# Minibinder variants against the HD domain of GTP pyrophosphokinase

The target was the HD domain of GTP pyrophosphokinase from Escherichia coli. The site was a largely helical, hydrophobic surface bordered by loops and a few charged residues.

Target sequence: LLWRGVEMVEILSTLSMDIDTLRAALLFPLADANVVSEDVLRESVGKSVVNLIHGVRDMAAIRQLKATHTDSVSSEQVDNVRRMLLAMVDDFRCVVIKLAERIAHL

Starting binder, a helical minibinder of 92 residues: DDRRLTRLVLFAAGLLEAIDFFENVRSEVRRAAPPGGRDAQEFVARISRVIRRLQAVHRRAEARVQRLAGESPELRRLYERLARRDARRRAA

A model of the two together, with the target as the first chain:
């Protein structure tokens, strides 16, 4: 989990992303796996990084939306897409972090 | 170095896909919203800011791709293969 965060940071650091983006990318796998509590994260890295991590979580629907690609969509899927769009427009850095996660698996 | 170039090319392609997605959402909101709708105008403005920010990151990613591809003939050939494959994917 921590190693995955290191791989994401390697990608993002070559693009001169800001320190909060790098911190969120490093810690996201641990936070997403619930290995570290939200309170501990907030005390360690601050609200800005925690908010980025939450936004990246909300973007989980991107993969599901593309995978379904159907003419019928459940109300749960609509809510997931709405949360995803809101996270993306709130802070574009969430998009960049999520993309790095997808590339780190390659 | 082949791995780094490949990752950057795929990252840059992913950014273009994200930009295209937001452009389509923006177009649909503009088409569906009544003229002068304040909520729709605000949402369009937010989408437009995201597009501009992603375009800036894409420019940085592409600059790094070009720098790496220029480091050796082998990397340039890899870049050209990746670019042709990506263009075929988008055209399909």
């Amino acid at each position: 989990l921590l190693w995955r965060g290191v791989e994401m940071v390697e990608i993002l650091s070559t693009l001169s992303m800001d320190i909060d983006t790098l911190r969120a990318a490093l810690l996201f796998p641990l936070a997403d796996a619930n290995v570290v509590s939200e309170d501990v994260l907030r005390e360690s890295v601050g609200k800005s990084v925690v908010n980025l991590i939450h936004g990246v979580r909300d973007m989980a629907a991107i993969r599901q939306l593309k995978a379904t690609h159907t003419d019928s969509v459940s109300s749960e899927q609509v809510d997931n897409v709405r949360r995803m769009l809101l996270a993306m427009v709130d802070d574009f850095r969430c998009v960049v972090i999520k993309l790095a996660e997808r590339i780190a698996h390659l | 170095d082949d791995r780094r170039l490949t990752r950057l090319v795929l990252f840059a392609a992913g950014l273009l896909e994200a930009i295209d997605f937001f452009e389509n959402v923006r177009s649909e909101v503009r088409r569906a919203a009544p003229p002068g709708g304040r909520d729709a105008q605000e949402f369009v403005a937010r989408i437009s800011r995201v597009i501009r920010r992603l375009q800036a990151v894409h420019r940085r990613a592409e600059a790094r791709v070009q720098r790496l591809a220029g480091e050796s003939p082998e990397l340039r050939r890899l870049y050209e293969r990746l670019a042709r494959r990506d263009a075929r994917r988008r055209a399909a």

All structures and binding outcomes here were computed, and none came from an assay. Each variant was made from, and compared with, the best design so far, called the parent.

## 1. V50→F/R60→W

On the binder's second helix, V50 lay against target V89 and F92, while R60 hydrogen-bonded to the backbone of target L15. The predicted verdict on the pair was greatly reduced binding, and the parent stayed.

The variant could not be placed reliably on the target. One or both aromatic rings may have been too bulky, but their effects could not be separated.

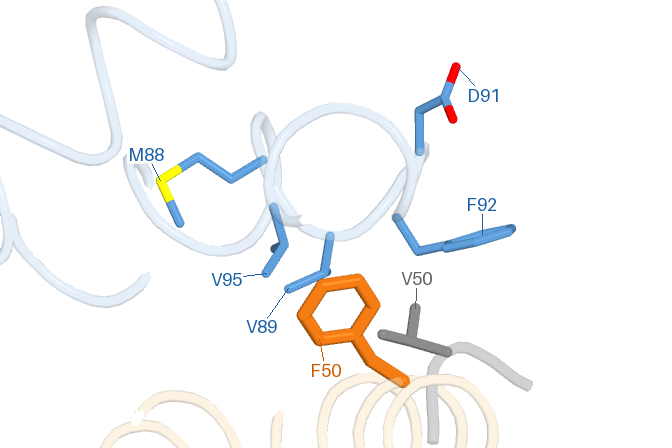
V50→F near target M88, V89, F92 and V95, with the old side chain gray, the new one orange and target residues blue. These views use one predicted model apiece and draw its polar contacts as dashes; the description keeps to bonds found in a majority of the models.

## 2. L8→R

L8, on the binder's first helix, only grazed target T14. The binder with L8→R roughly matched the parent in predicted binding and was set aside.

R8 hydrogen-bonded to the backbone of target E10, and binder R7 to that of target A104 and L106. However, binder L54 left target V95, and R64 lost its bond to target T14, so gains and losses may have cancelled.

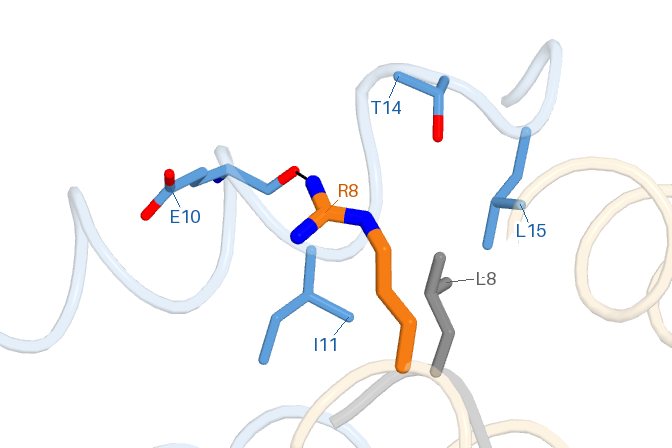
L8→R beside target E10, I11, T14 and L15.

## 3. R3→W/R64→L

In the binder, first-helix R3 brushed target L106, and second-helix R64 hydrogen-bonded to the backbone of target T14. Per the model, binding moved downward, and neither edit was kept.

W3 scarcely reached target E10, while L64 rested on target T14. Binder F11 lost target I103, V50 lost target F92, and R60 lost its backbone bond. These losses plausibly outweighed the new packing, though neither edit could be blamed alone.

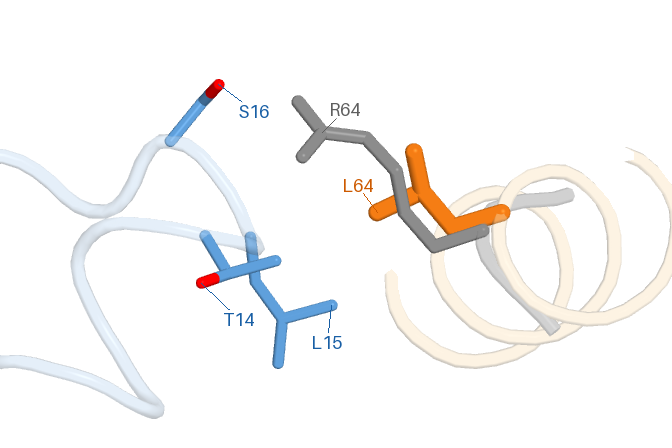
R64→L beside target T14, L15 and S16.

## 4. F21→L/R46→D

The binder's first-helix F21 sat against target L85, and second-helix R46 lightly touched target V89. The model suggested that these edits left affinity about where it was, so the parent stood.

L21 met target I62, L65 and K66, D46 contacted target V89, and binder F22 picked up target L85. The hydrophobic packing seemed to have been redistributed without net benefit.

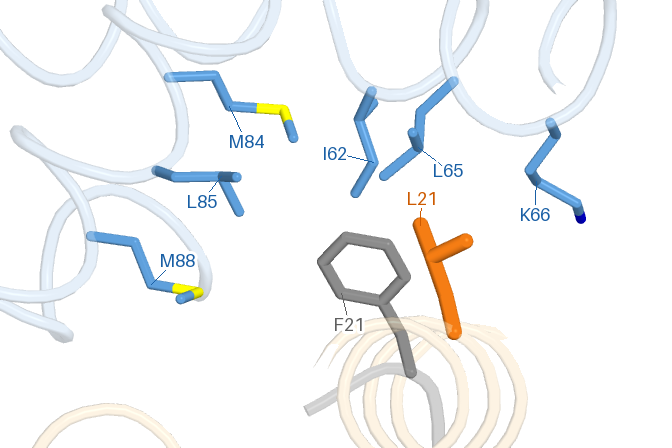
F21→L among target I62, L65, K66, L85 and M88.

## 5. V50→S/R53→G

A turn apart on the binder's second helix, V50 touched target V89 and F92, and R53 lay along that same F92. With both edits, the binder was expected to bind slightly more avidly, and it became the parent.

S50 hydrogen-bonded to the backbone of target M88 and V89, which a valine side chain cannot do. G53 hardly touched target F92, but binder L54 now reached that ring, and I47 reached target V89. The smaller side chains may together have let the helix settle closer.

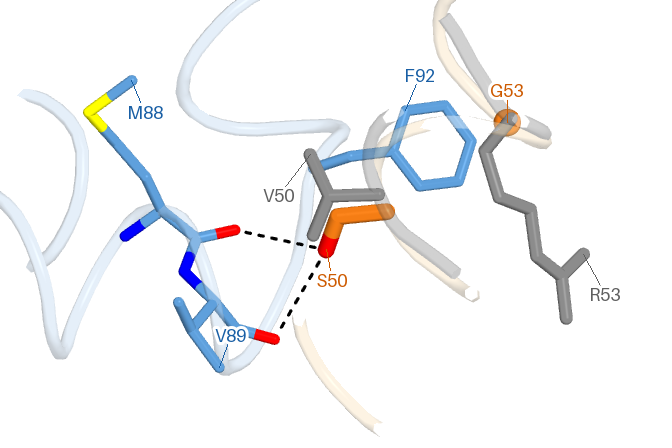
V50→S/R53→G opposite target M88, V89 and F92.

## 6. L8→R/E17→D

On the binder's first helix, L8 now skimmed target L15, and E17 had no lasting partner. The computed verdict was slightly improved binding, and both edits were carried forward.

R8 again bonded to the backbone of target E10, binder R60 gained target S16, and D17 made no steady contact. Since L8→R alone had been neutral, the small gain might have come from the aspartate or from the changed parent.

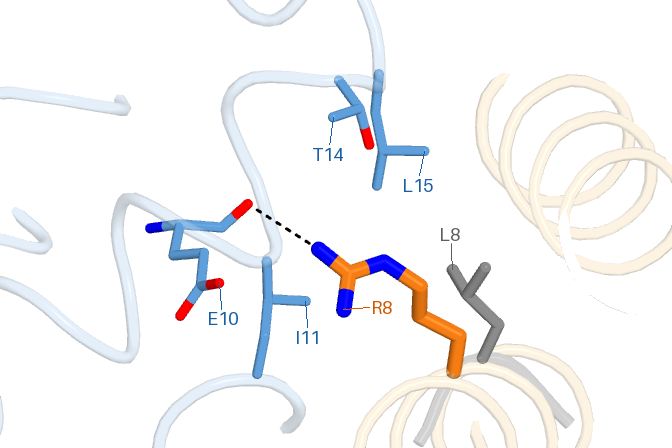
L8→R with target E10, I11, T14 and L15.

## 7. F21→Q/A61→L

Binder F21 nestled against target L85 and M88, while second-helix A61 just reached target L15. This variant underperformed the parent in predicted binding and was dropped.

Q21 contacted target L65 and L85, L61 met target L15, and binder D17 formed a salt bridge with target K66. Yet binder F22 lost target M88, F43 lost target V89, and R8 lost its backbone bond. A polar amide probably suited this greasy patch poorly, although L61 may have contributed.

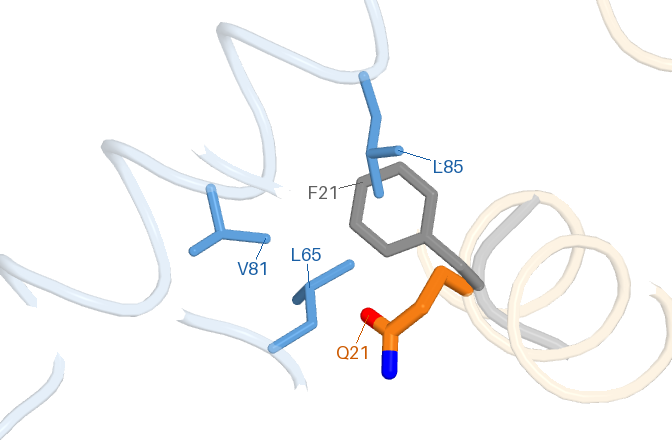
F21→Q near target L65, V81 and L85, with the old binder laid onto the new pose.

## 8. R64→V

In this parent, binder R64 leaned on target T14. Modelled binding moved upward after the edit, and the variant became the parent.

V64 only grazed target T14 and L15, while binder R8 traded its bond to target E10 for packing against T14. The gain belonged to this single edit, but the contacts did not clearly explain it. Perhaps the short, neutral valine left more room for R8.

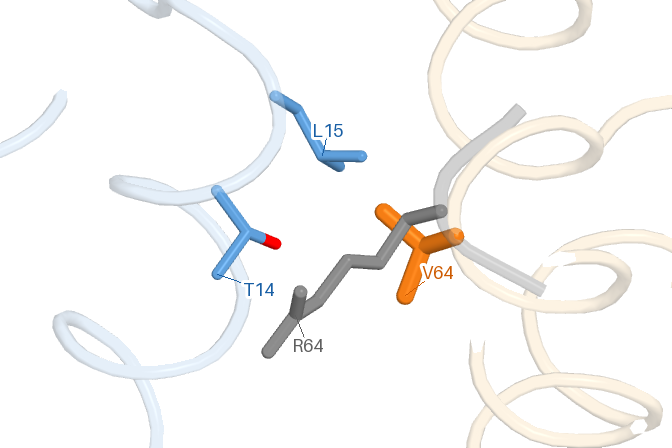
R64→V next to target T14 and L15.

## 9. F21→V/F22→V/S50→L

Binder F21 touched target L85 and M88, its neighbour F22 shared M88, and S50 bonded to the backbone of target V89. The model put affinity about where it had been, and the edits were not retained.

V21 met target L65, V22 kept target M88, and L50 covered target M88, V89 and F92. Leucine's packing, with new backbone bonds from binder R3, R7 and R8, may have offset the loss of two rings and a hydroxyl.

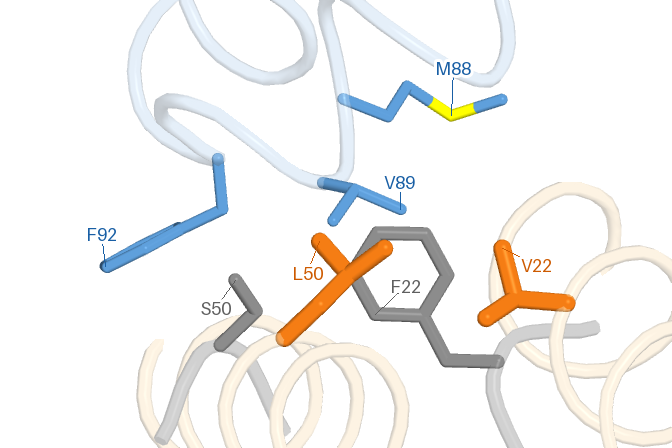
S50→L/F22→V around target M88, V89 and F92.

## 10. D2→E/F22→L/R85→A

Binder F22 rested on target M88, whereas first-helix D2 and third-helix R85 had no regular target partner. With these edits, the binder was predicted to bind far more avidly, and all three entered the parent.

L22 still contacted target M88, and E2 and A85 stayed off the interface. Binder R3 and R7 gained backbone bonds to target L106 and A104, respectively, and R7 also packed against L106. Leucine may have seated the first helix better, but indirect effects of the other two edits could not be excluded.

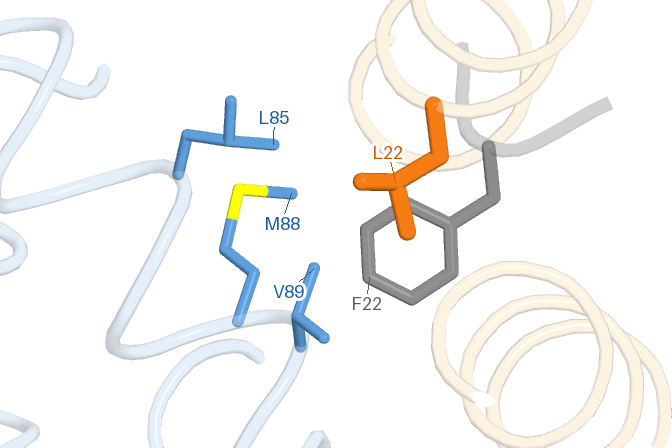
F22→L facing target L85, M88 and V89.

## 11. L54→V

L54, on the binder's second helix, spanned target F92 and V95. The predicted verdict was essentially unchanged binding, so leucine stayed.

V54 kept only target F92, binder R7 let go of target L106, and F43 gained target L86. A smaller hydrophobic residue apparently sufficed here.

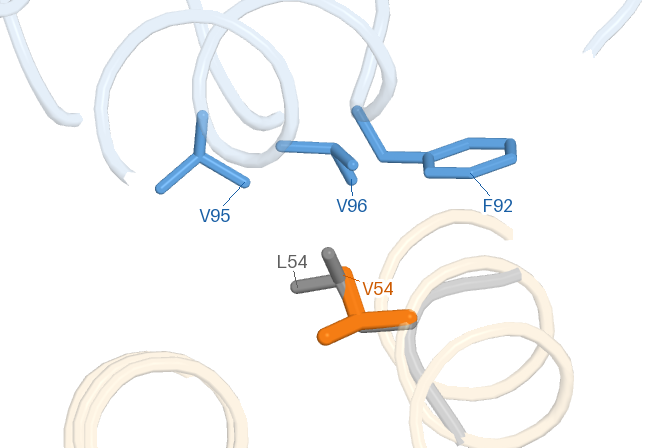
L54→V near target F92, V95 and V96.

## 12. F21→V

Binder F21 now contacted target L65, V81, L85 and M88. The binder with F21→V about equalled the parent in computed binding and was not adopted.

V21 retained only target L65, and binder R7 lost bonds to the target backbone. Meanwhile binder D17 paired with target K66, F11 reached target I11, and F43 reached target L86, which may have compensated for the missing ring.

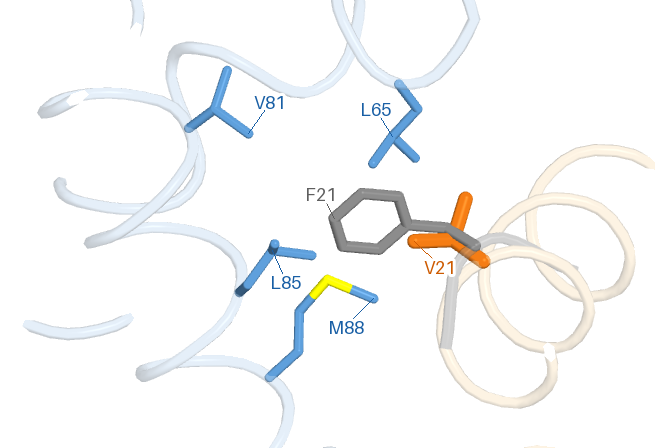
F21→V among target L65, V81, L85 and M88.

## 13. D17→E/V25→L

Along the binder's first helix, D17 lay against target K66 and V25 against target L85. Per the model, lengthening both side chains moved binding downward, and the parent was retained.

E17 added a salt bridge to target K66, but L25 only skimmed target L85 and V89. Binder F21 lost target V81, and R60 lost its bond to target L15. Leucine may have fitted less well than valine, though neither edit was tested alone.

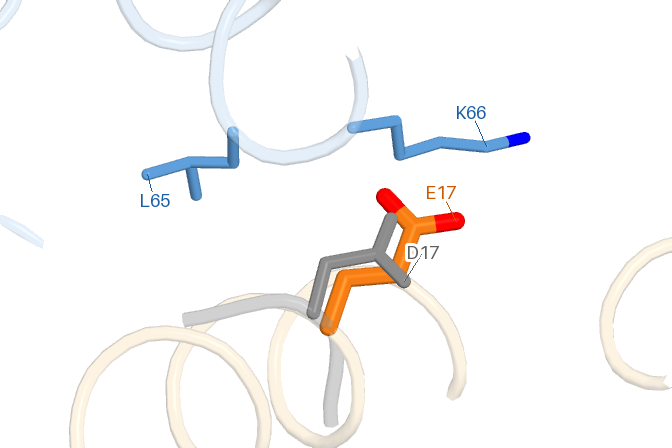
D17→E beside target L65 and K66.

## 14. R8→H/G14→A/L54→N

Binder R8 lay across target I11 and T14 and hydrogen-bonded to the latter. First-helix G14 grazed target L99, and L54 covered target F92 and V95. The model suggested lower affinity than before, and the edits were discarded.

H8 touched target T14 and L15 without that hydrogen bond, A14 met target L99, and N54 kept leucine's partners. Binder R3 and R7 both lost backbone bonds. Those losses, or an amide placed against hydrophobic residues, could have explained the decline.

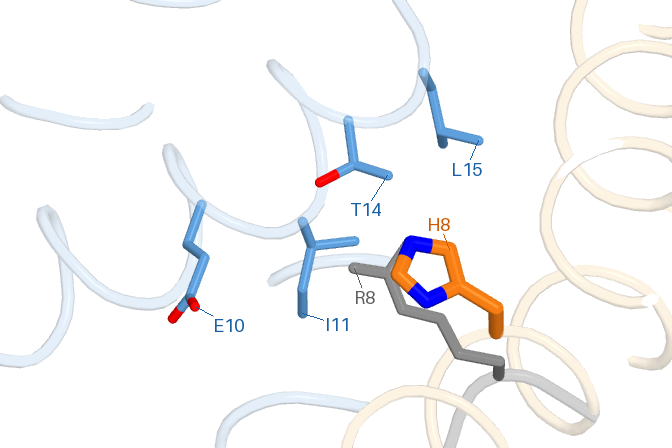
R8→H near target E10, I11, T14 and L15.

## 15. R7→L/V9→F/L16→Q

Binder R7 packed against target I103, A104 and L106 and bonded to their backbone. V9 and L16, also on the binder's first helix, had no consistent partners. With these edits, the binder was expected to bind much as before, and the parent stood.

L7 still touched target I103 and L106, F9 and Q16 stayed uninvolved, and binder F11 gained target I11. Nonpolar packing could apparently stand in for the arginine's hydrogen bonds.

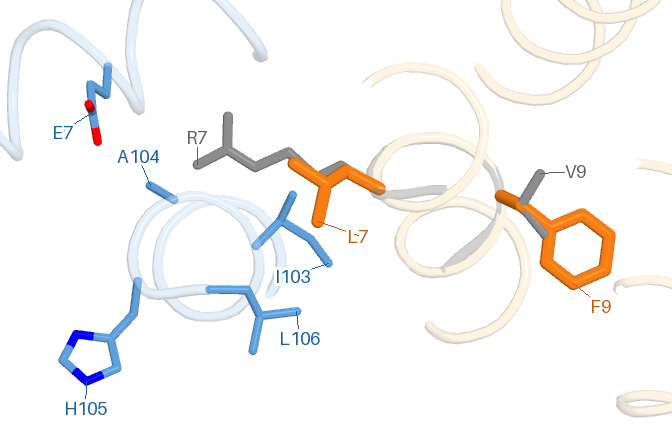
R7→L/V9→F with target E7, I103, A104, H105 and L106.

## What the target wants from a binder

The best design was variant 10, predicted to bind far better than the start. It carried D2→E/L8→R/E17→D/F22→L/V50→S/R53→G/R64→V/R85→A.

Final sequence: DERRLTRRVLFAAGLLDAIDFLENVRSEVRRAAPPGGRDAQEFVARISRSIRGLQAVHRRAEAVVQRLAGESPELRRLYERLARADARRRAA

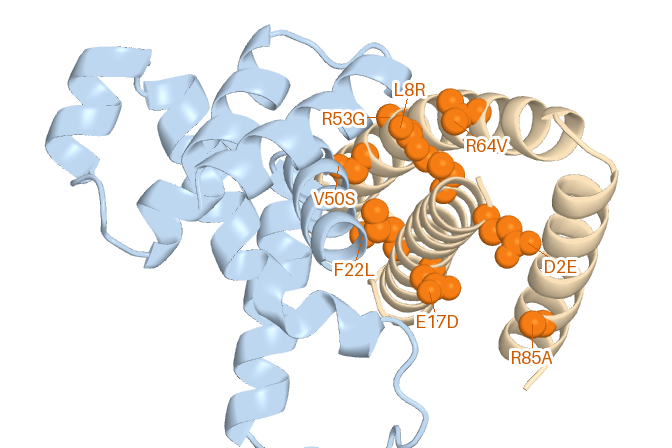
The final complex, with the target pale blue, the binder pale orange and side chains that differ from the start as orange spheres.

The predictions favored a hydrophobic core at the interface. Binder F11 and L15, never edited, met target L99 and its surroundings. Binder F21, L22, V25 and F43 covered the patch around target L85, M88 and V89, and binder L54 met target F92 and V95. Bulk was not always needed: valine served at binder positions 21 and 54, and leucine at 22 accompanied the largest gain.

Around that core, the predictions favored serine at binder position 50, bonding to the target backbone, together with glycine at 53, and valine over arginine at 64. Binder R3, R7, R8 and R60 supplied hydrogen bonds at the rim, although leucine was tolerated at 7.

The changes to avoid, each seen only in combination, were large aromatics at binder positions 50 and 60, polar amides at 21 or 54, tryptophan at 3 with leucine at 64, and longer side chains at 17 and 25. An added salt bridge to target K66 was never enough to raise predicted binding.